Shaping a minibinder against a MarR family regulator

A tryptophan stood out on the surface we are looking at today, a broad ring in a mostly helical site that also held a phenylalanine, a methionine and many charged side chains. It belonged to our target, a MarR family transcriptional regulator from Cytophagales. All the structures and binding outcomes here came from computation, and none was measured.

The target sequence: MKNSEKSYFCNCLFFSSASFARNMSKLADEAFARTGWSPSYAFVMITVNRFDEGVIPSRIAKELHLTPSTVTRLLDKLEQKSMVQREADGKNSLVKPTEKSLALNDELMDSWNTLFESYKALLGEEFSGRLADQLYDASEKIKNH

The starting binder, of 90 residues: SARRRRALRRAYILLMYLQHMIVRARARAGASSSSAEGLVEALSSSERREAEREFRESGPESESELREGAEEFGFSEELLEFALALFRAR

Backbone model:
Amino acid sequence: MKNSEKSYFCNCLFFSSASFARNMSKLADEAFARTGWSPSYAFVMITVNRFDEGVIPSRIAKELHLTPSTVTRLLDKLEQKSMVQREADGKNSLVKPTEKSLALNDELMDSWNTLFESYKALLGEEFSGRLADQLYDASEKIKNH
Amino acid sequence: SARRRRALRRAYILLMYLQHMIVRARARAGASSSSAEGLVEALSSSERREAEREFRESGPESESELREGAEEFGFSEELLEFALALFRAR
């Protein structure tokens, strides 16, 4: 980005973080396009595929920093497409991978690695690591206010 | 075999997770630290607990599975040594 194109709000954390999130989402869309799934669904599958014995939706929400309602909507669609299956486990639903999702796993992981390498190349490894650490800490402070 | 494919999948998932963690650890450790032990020491206590949980719940069951996964999927020697240091510290 050229210096002459800075906007009035470029020093505002609210707008700069929103802009950064949009730009990162664009990189993620590009990286995951070959999987046929948008990043949100892809990362739910990646998370579920970690747990052969199943995982409850609240754990998925925690791992991905998503609300419970968002996780429910994503899981509903994935189940409709046979990428996950749900089983009753007392009051919870236990989410397990399907063979279809496991068959896609290498492609999902390759796309995640493509995203990682893309922003590492654009931002530099040291800067990207510091930024990730600082964003996590800042986000937790705001969340816990 | 199905068992072998499962072991490779578990290693891949864990190594990708640790790949993001090592970048953060390296940023904290600075340019002078390059040892696996130094990078493990740079982890926060919550990151260390998280990594130990991931190994226990969803990670490979042996060092040989971890090495095989790193080789199969082309992960760096540095990441493998970081993962092995965490595996041994369990």

The binder laid its first helix along the target, from the loop residue D52, past M109, W112 and F116, to D133. Its third helix sat by the target's R50, R59 and E63. Each variant was built on the best design so far, which I will call the template, and compared with it. Replacements always refer to binder residues.

For Y12->Q/A27->S, predicted binding was essentially unchanged relative to the template. In the first helix, Y12 had packed on the target's M109 and hydrogen-bonded to D110, and glutamine kept only the packing. Serine at 27 still touched the target's G129 but no longer R130. Those losses apparently cost little, at least together, and the template stayed as it was.

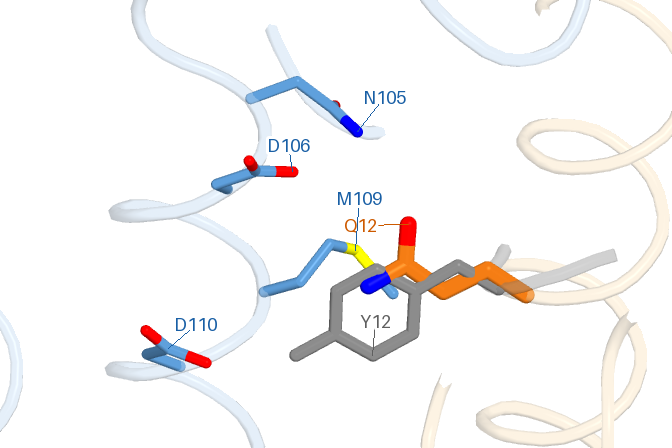
Y12->Q beside the target's N105, D106, M109 and D110, with the old side chain gray, the new one orange and target residues blue, as in the other close-ups. These views use one predicted model apiece and draw its polar contacts as dashes; a bond that most other predictions lack is treated as absent in the text.

As for E57->R, the binder ended up binding worse in the prediction. E57, in the third helix, had formed a salt bridge with the target's R59. The variant could not be placed on the target with confidence, so we can only infer that turning an attractive pair into two neighboring positive charges was the trouble. The glutamate stayed.

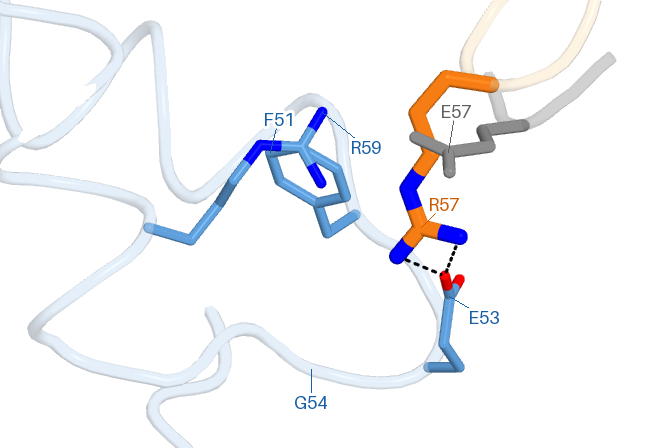
E57->R with the target's F51, E53, G54 and R59.

Judged against the template, V23->D was predicted to confer diminished binding. The valine, in the first helix, had rested on the target's F116 and E125. No reliable complex emerged with aspartate. A carboxylate would plausibly be unwelcome there, being a poor partner for an aromatic face and repelled by a glutamate. The variant was set aside.

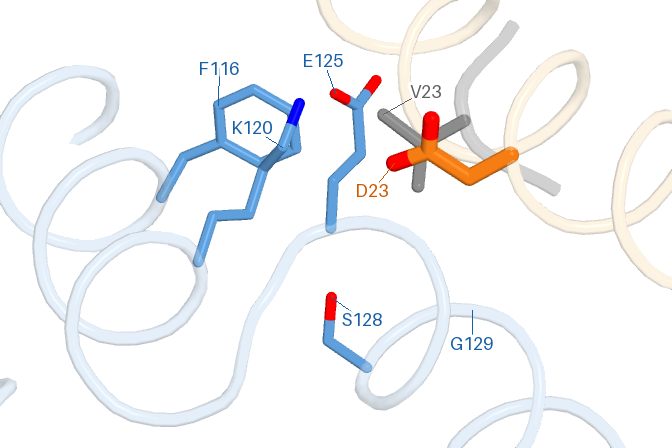
V23->D among the target's F116, K120, E125, S128 and G129.

With Q19->T, the computed binding weakened relative to the template. One helical turn before position 23, Q19 had hydrogen-bonded to the target's N113 and lain against F116. Again the binder's placement was uncertain. Threonine is shorter and branches next to the backbone, so it may have lacked the reach or suited the helix less well. Glutamine was retained.

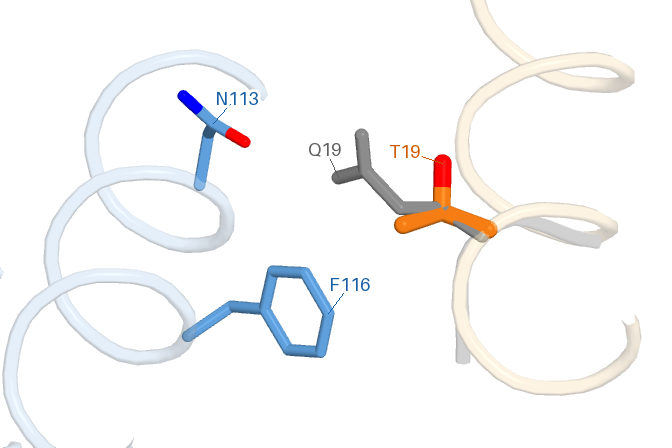
Q19->T next to the target's N113 and F116.

As for V23->F, the modelled binder ended up binding better. Phenylalanine kept the valine's contacts with the target's F116 and E125 and extended to K120, S128 and G129. Glycine has no side chain, so G129 probably left room for a flat ring, while F116 and the aliphatic stem of K120 offered nonpolar surface. Elsewhere, the binder's R24 settled against the target's Y136, and the binder's H20 lost its hydrogen bond to the target's Y119. This variant became the template.

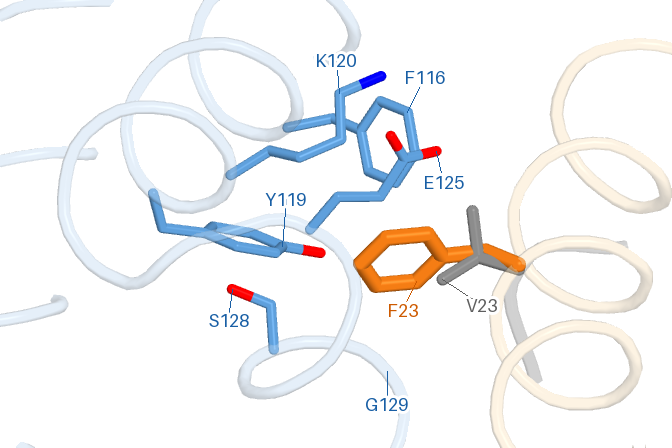
V23->F with the target's F116, Y119, K120, E125, S128 and G129.

Judged against that template, R6->Y gave diminished predicted binding. Near the start of the first helix, R6 had made a salt bridge with the target's D52. Tyrosine still touched D52, but a neutral ring cannot pair with its charge, which was the likely cost. The binder's F23 gained contact with the target's Y119, while the binder's E50 came near the target's like-charged E63. Arginine remained.

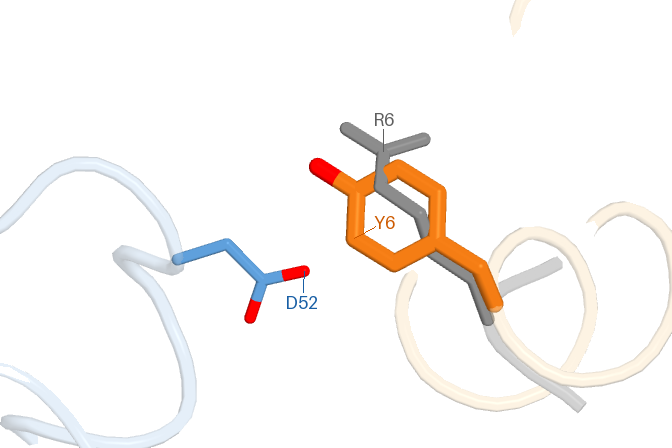
R6->Y beside the target's D52.

The call on F73->M was weaker predicted binding than the template's. F73, in the fourth helix, had packed against the target's D106, and methionine made no lasting contact with the target. The rigid ring may have held that edge of the interface, or supported the binder's own fold, better than a flexible chain could. The replacement was dropped.

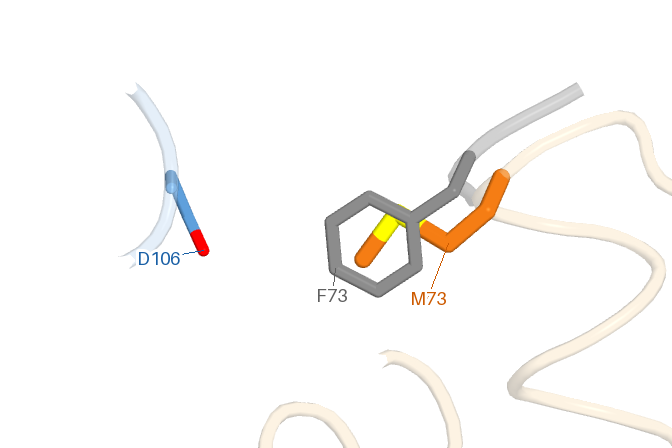
F73->M near the target's D106.

As for Y12->R/M16->A, the binder came out binding better in the calculation. Y12 had touched the target's D106 and M109 and hydrogen-bonded to D110. Arginine formed salt bridges with both aspartates, hydrogen-bonded to the backbone of D106 and still lay on M109. That chemistry seems well matched: a long stem for the methionine and a positive tip for the acids. Position 16, which had touched the target's M109, W112 and N113, now met only W112.

Elsewhere, the binder's R6 gained a salt bridge with the target's E53, and the binder's Q19 lost its hydrogen bond to N113, so that bond was evidently dispensable in this setting. Because the replacements came together, we cannot divide the credit. Both entered the template.

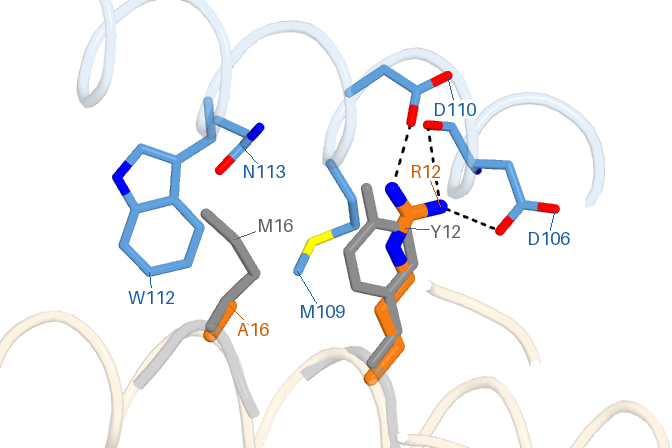
Y12->R/M16->A with the target's D106, M109, D110, W112 and N113.

Judged against the new template, F23->A/V40->A was expected to confer diminished binding. Where the ring had covered the target's F116, K120, S128 and G129, alanine only grazed G129. Position 40, in the second helix, had no persistent target contact in either form. The binder's R12 lost its bond to the D106 backbone, although its I13 reached the target's N49 and its H20 bonded again to Y119. The missing ring is the natural suspect, but an effect of V40->A on the fold cannot be excluded. Neither was kept.

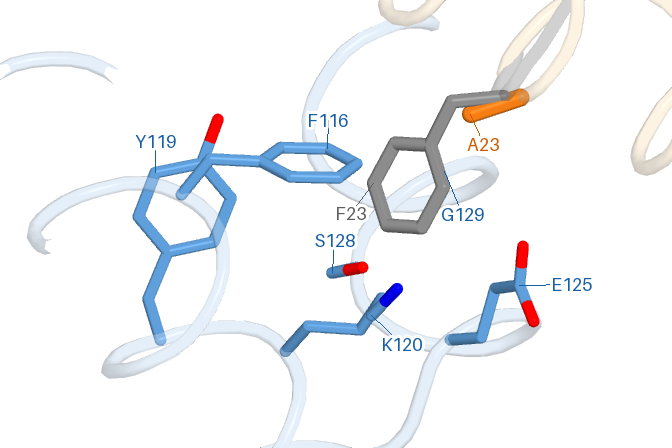
F23->A among the target's F116, Y119, K120, E125, S128 and G129.

For Y17->G, predicted binding improved relative to the template. Both tyrosine and glycine at this first-helix position merely brushed the target's W112, and the only gain was the binder's I13 packing on the target's N49. The contacts do not really explain the result, and glycine usually destabilizes a helix. Perhaps removing the bulk let the helix settle differently. G17 was carried forward.

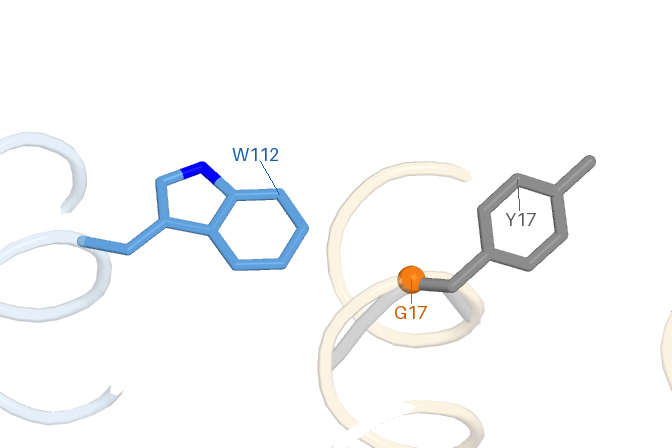
Y17->G beside the target's W112.

As for F23->I/R28->L, the binder ended up with far worse predicted binding. Isoleucine touched the target's F116 and E125 but gave up K120, S128 and G129. At the far end of the same helix, leucine still packed on the target's D133 but could not make the arginine's salt bridge. The binder's H20 packed on and bonded to the target's Y119, and its E50 approached the target's E63. Either replacement, or both, could have caused the drop, and the template stood.

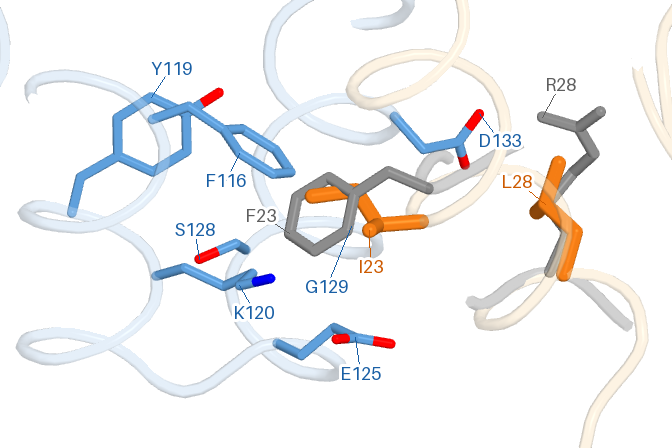
F23->I/R28->L with the target's F116, Y119, K120, E125, S128, G129 and D133.

Judged against the template, F23->L conferred diminished binding in the model. Leucine reached the target's E125, S128 and G129 but missed F116 and K120, suggesting that a hydrophobic side chain also needed the ring's size and shape to span this patch. The binder's R24 left the target's Y136, and its E50 again neared E63. The bond from the binder's H20 to the target's Y119 returned, once more without rescuing the variant. Phenylalanine stayed.

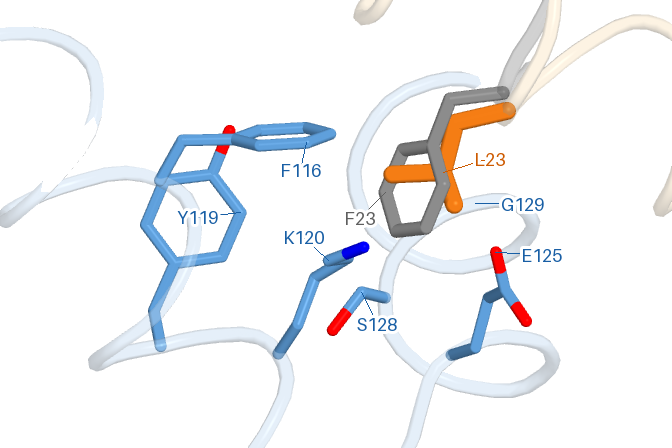
F23->L among the target's F116, Y119, K120, E125, S128 and G129.

With S58->E, the predicted binding was greatly weakened relative to the template. This third-helix serine had packed on the target's R50 and hydrogen-bonded to it. You might expect a glutamate to welcome an arginine, but it lay against the target's F51 instead, and the neighboring binder residue E57 lost its salt bridge to R59. The longer, charged side chain probably did not fit where serine had, and disturbed the local pairing. It was not adopted.

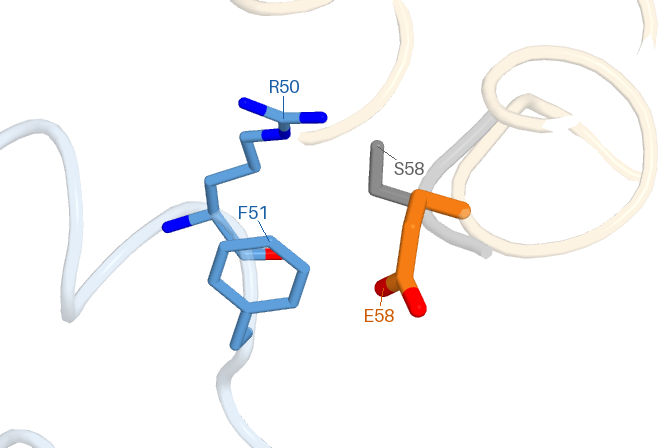
S58->E next to the target's R50 and F51.

As for F23->K, the binder was predicted to end up binding far worse. The ring had spanned the target's F116, K120, E125, S128 and G129, whereas the lysine variant found no dependable binding position. Lysine might in principle have paired with E125, but it would also have brought a positive charge near K120 and removed the aromatic surface. The template was left alone.

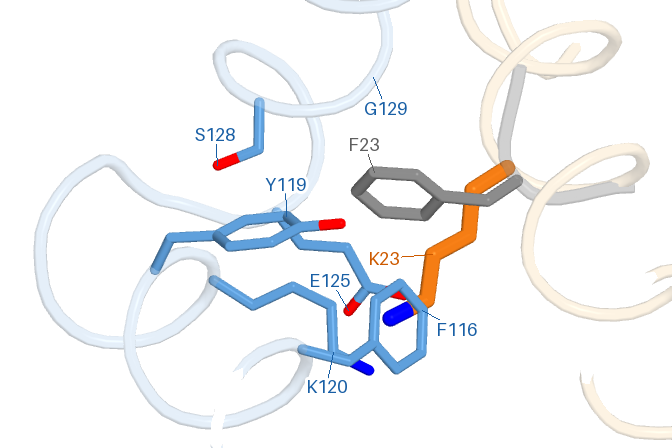
F23->K laid onto the earlier design's pose, with the target's F116, Y119, K120, E125, S128 and G129.

Judged against the template, P60->I was computed to confer improved binding. Position 60 lay in a loop after the third helix, and neither residue there kept up any contact with the target. The changes came elsewhere: the binder's E57 gained a salt bridge with the target's R50 and packing on F51, and the binder's R10 paired with the target's E53, while the binder's S58 stopped packing on R50. Proline restricts the backbone, so its removal may have let the neighboring helix shift. This variant became the template.

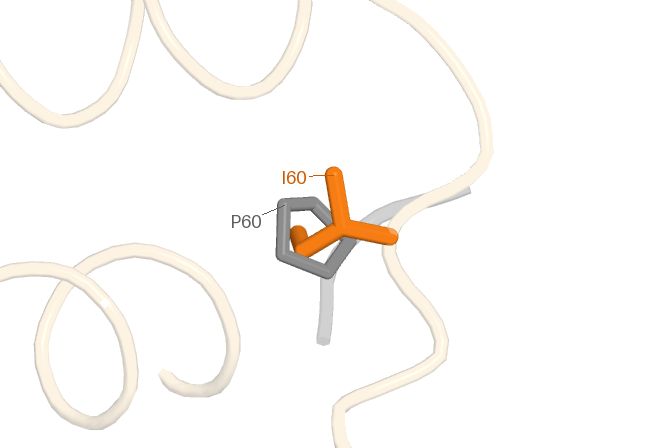
P60->I, with no target residue close enough to be drawn.

The call on F23->V was much weaker predicted binding than the template's. This restored the starting residue in place of a ring that lay on the target's F116, K120, S128 and G129, and the complex could no longer be modelled with confidence. Valine presumably covered too little of the patch, and the other accumulated replacements did not compensate. F23 was retained.

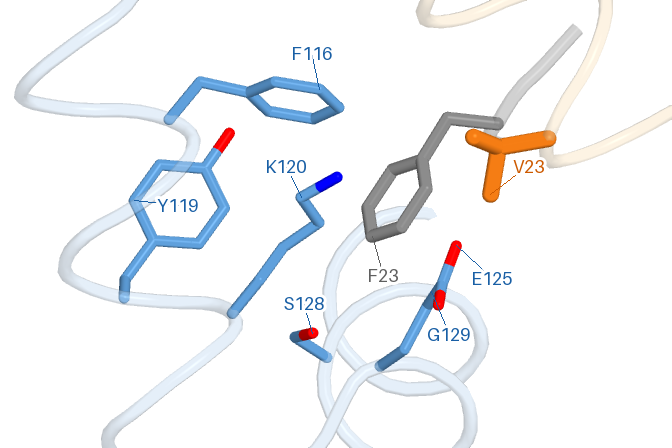
F23->V laid onto the earlier design's pose, with the target's F116, Y119, K120, E125, S128 and G129.

As for S44->T/E72->V, the binder ended up, by prediction, binding about as well as before. Position 44 sat in a loop and position 72 in the fourth helix, and neither engaged the target consistently before or after. That probably explains why even removing a charge made little difference. The template did not change.

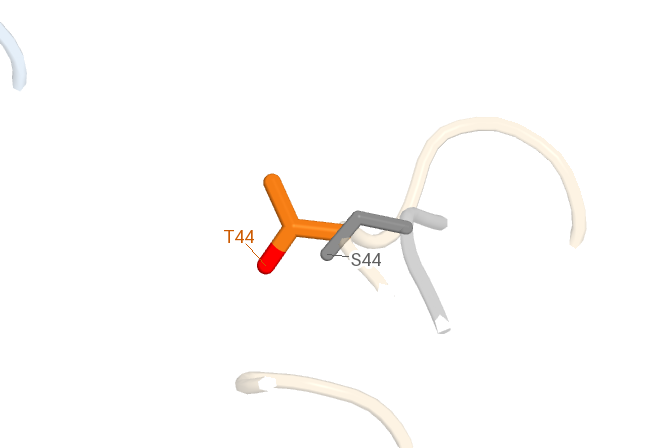
S44->T, with no target residue near enough to appear.

Judged against the template, S44->T alone conferred no appreciable change in predicted binding. Threonine, like serine, made no sustained contact with the target, and an extra methyl group in this loop seemed immaterial. Serine stayed.

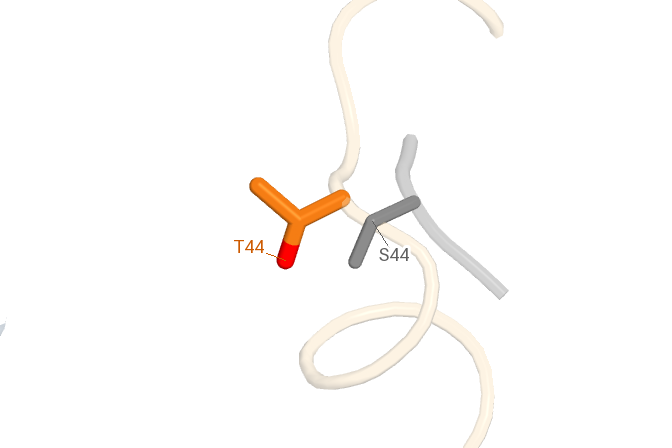
S44->T as a single replacement, with no target residue within drawing range.

The best design overall therefore carried Y12->R/M16->A/Y17->G/V23->F/P60->I. Its interface was modelled with confidence, and it was predicted to bind far better than the starting binder.

The final sequence: SARRRRALRRARILLAGLQHMIFRARARAGASSSSAEGLVEALSSSERREAEREFRESGIESESELREGAEEFGFSEELLEFALALFRAR

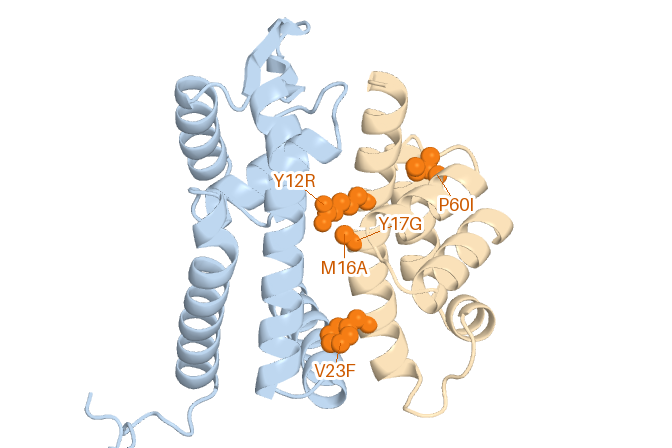
The whole final complex, with the target pale blue, the binder pale orange and the side chains that differ from the start as orange spheres.

So what did this target want? The predictions most clearly favored phenylalanine at binder position 23, lying across the target's F116, K120, S128 and G129. Every variant with an aliphatic or charged residue there fared worse. Beside it, the binder's Q19 and H20 covered the target's F116, H20 and A16 met W112, and I13 lay on N49, R50 and M109. Alanine sufficed at 16, at least alongside R12, and glycine was preferred to tyrosine at 17.

Around that center, the models favored arginines facing the target's acids: binder positions 9 and 10 at the D52 and E53 loop, 12 at D106 and D110, and 24 and 28 at D133. Arginine also did better than tyrosine at 6, although it made no steady contact in the final complex. On the third helix the main requirement was reversed, with a glutamate at 57 for the target's R50 and R59, a small serine at 58, and isoleucine rather than proline in the following loop.

The predictions argued against giving up the rings at binder positions 23 and 73, putting threonine at 19, placing a positive charge at 57, or putting glutamate at 58. They also favored judging the interface as a whole, since hydrogen bonds to the target's Y119 and N113 were each lost in variants whose predicted binding improved.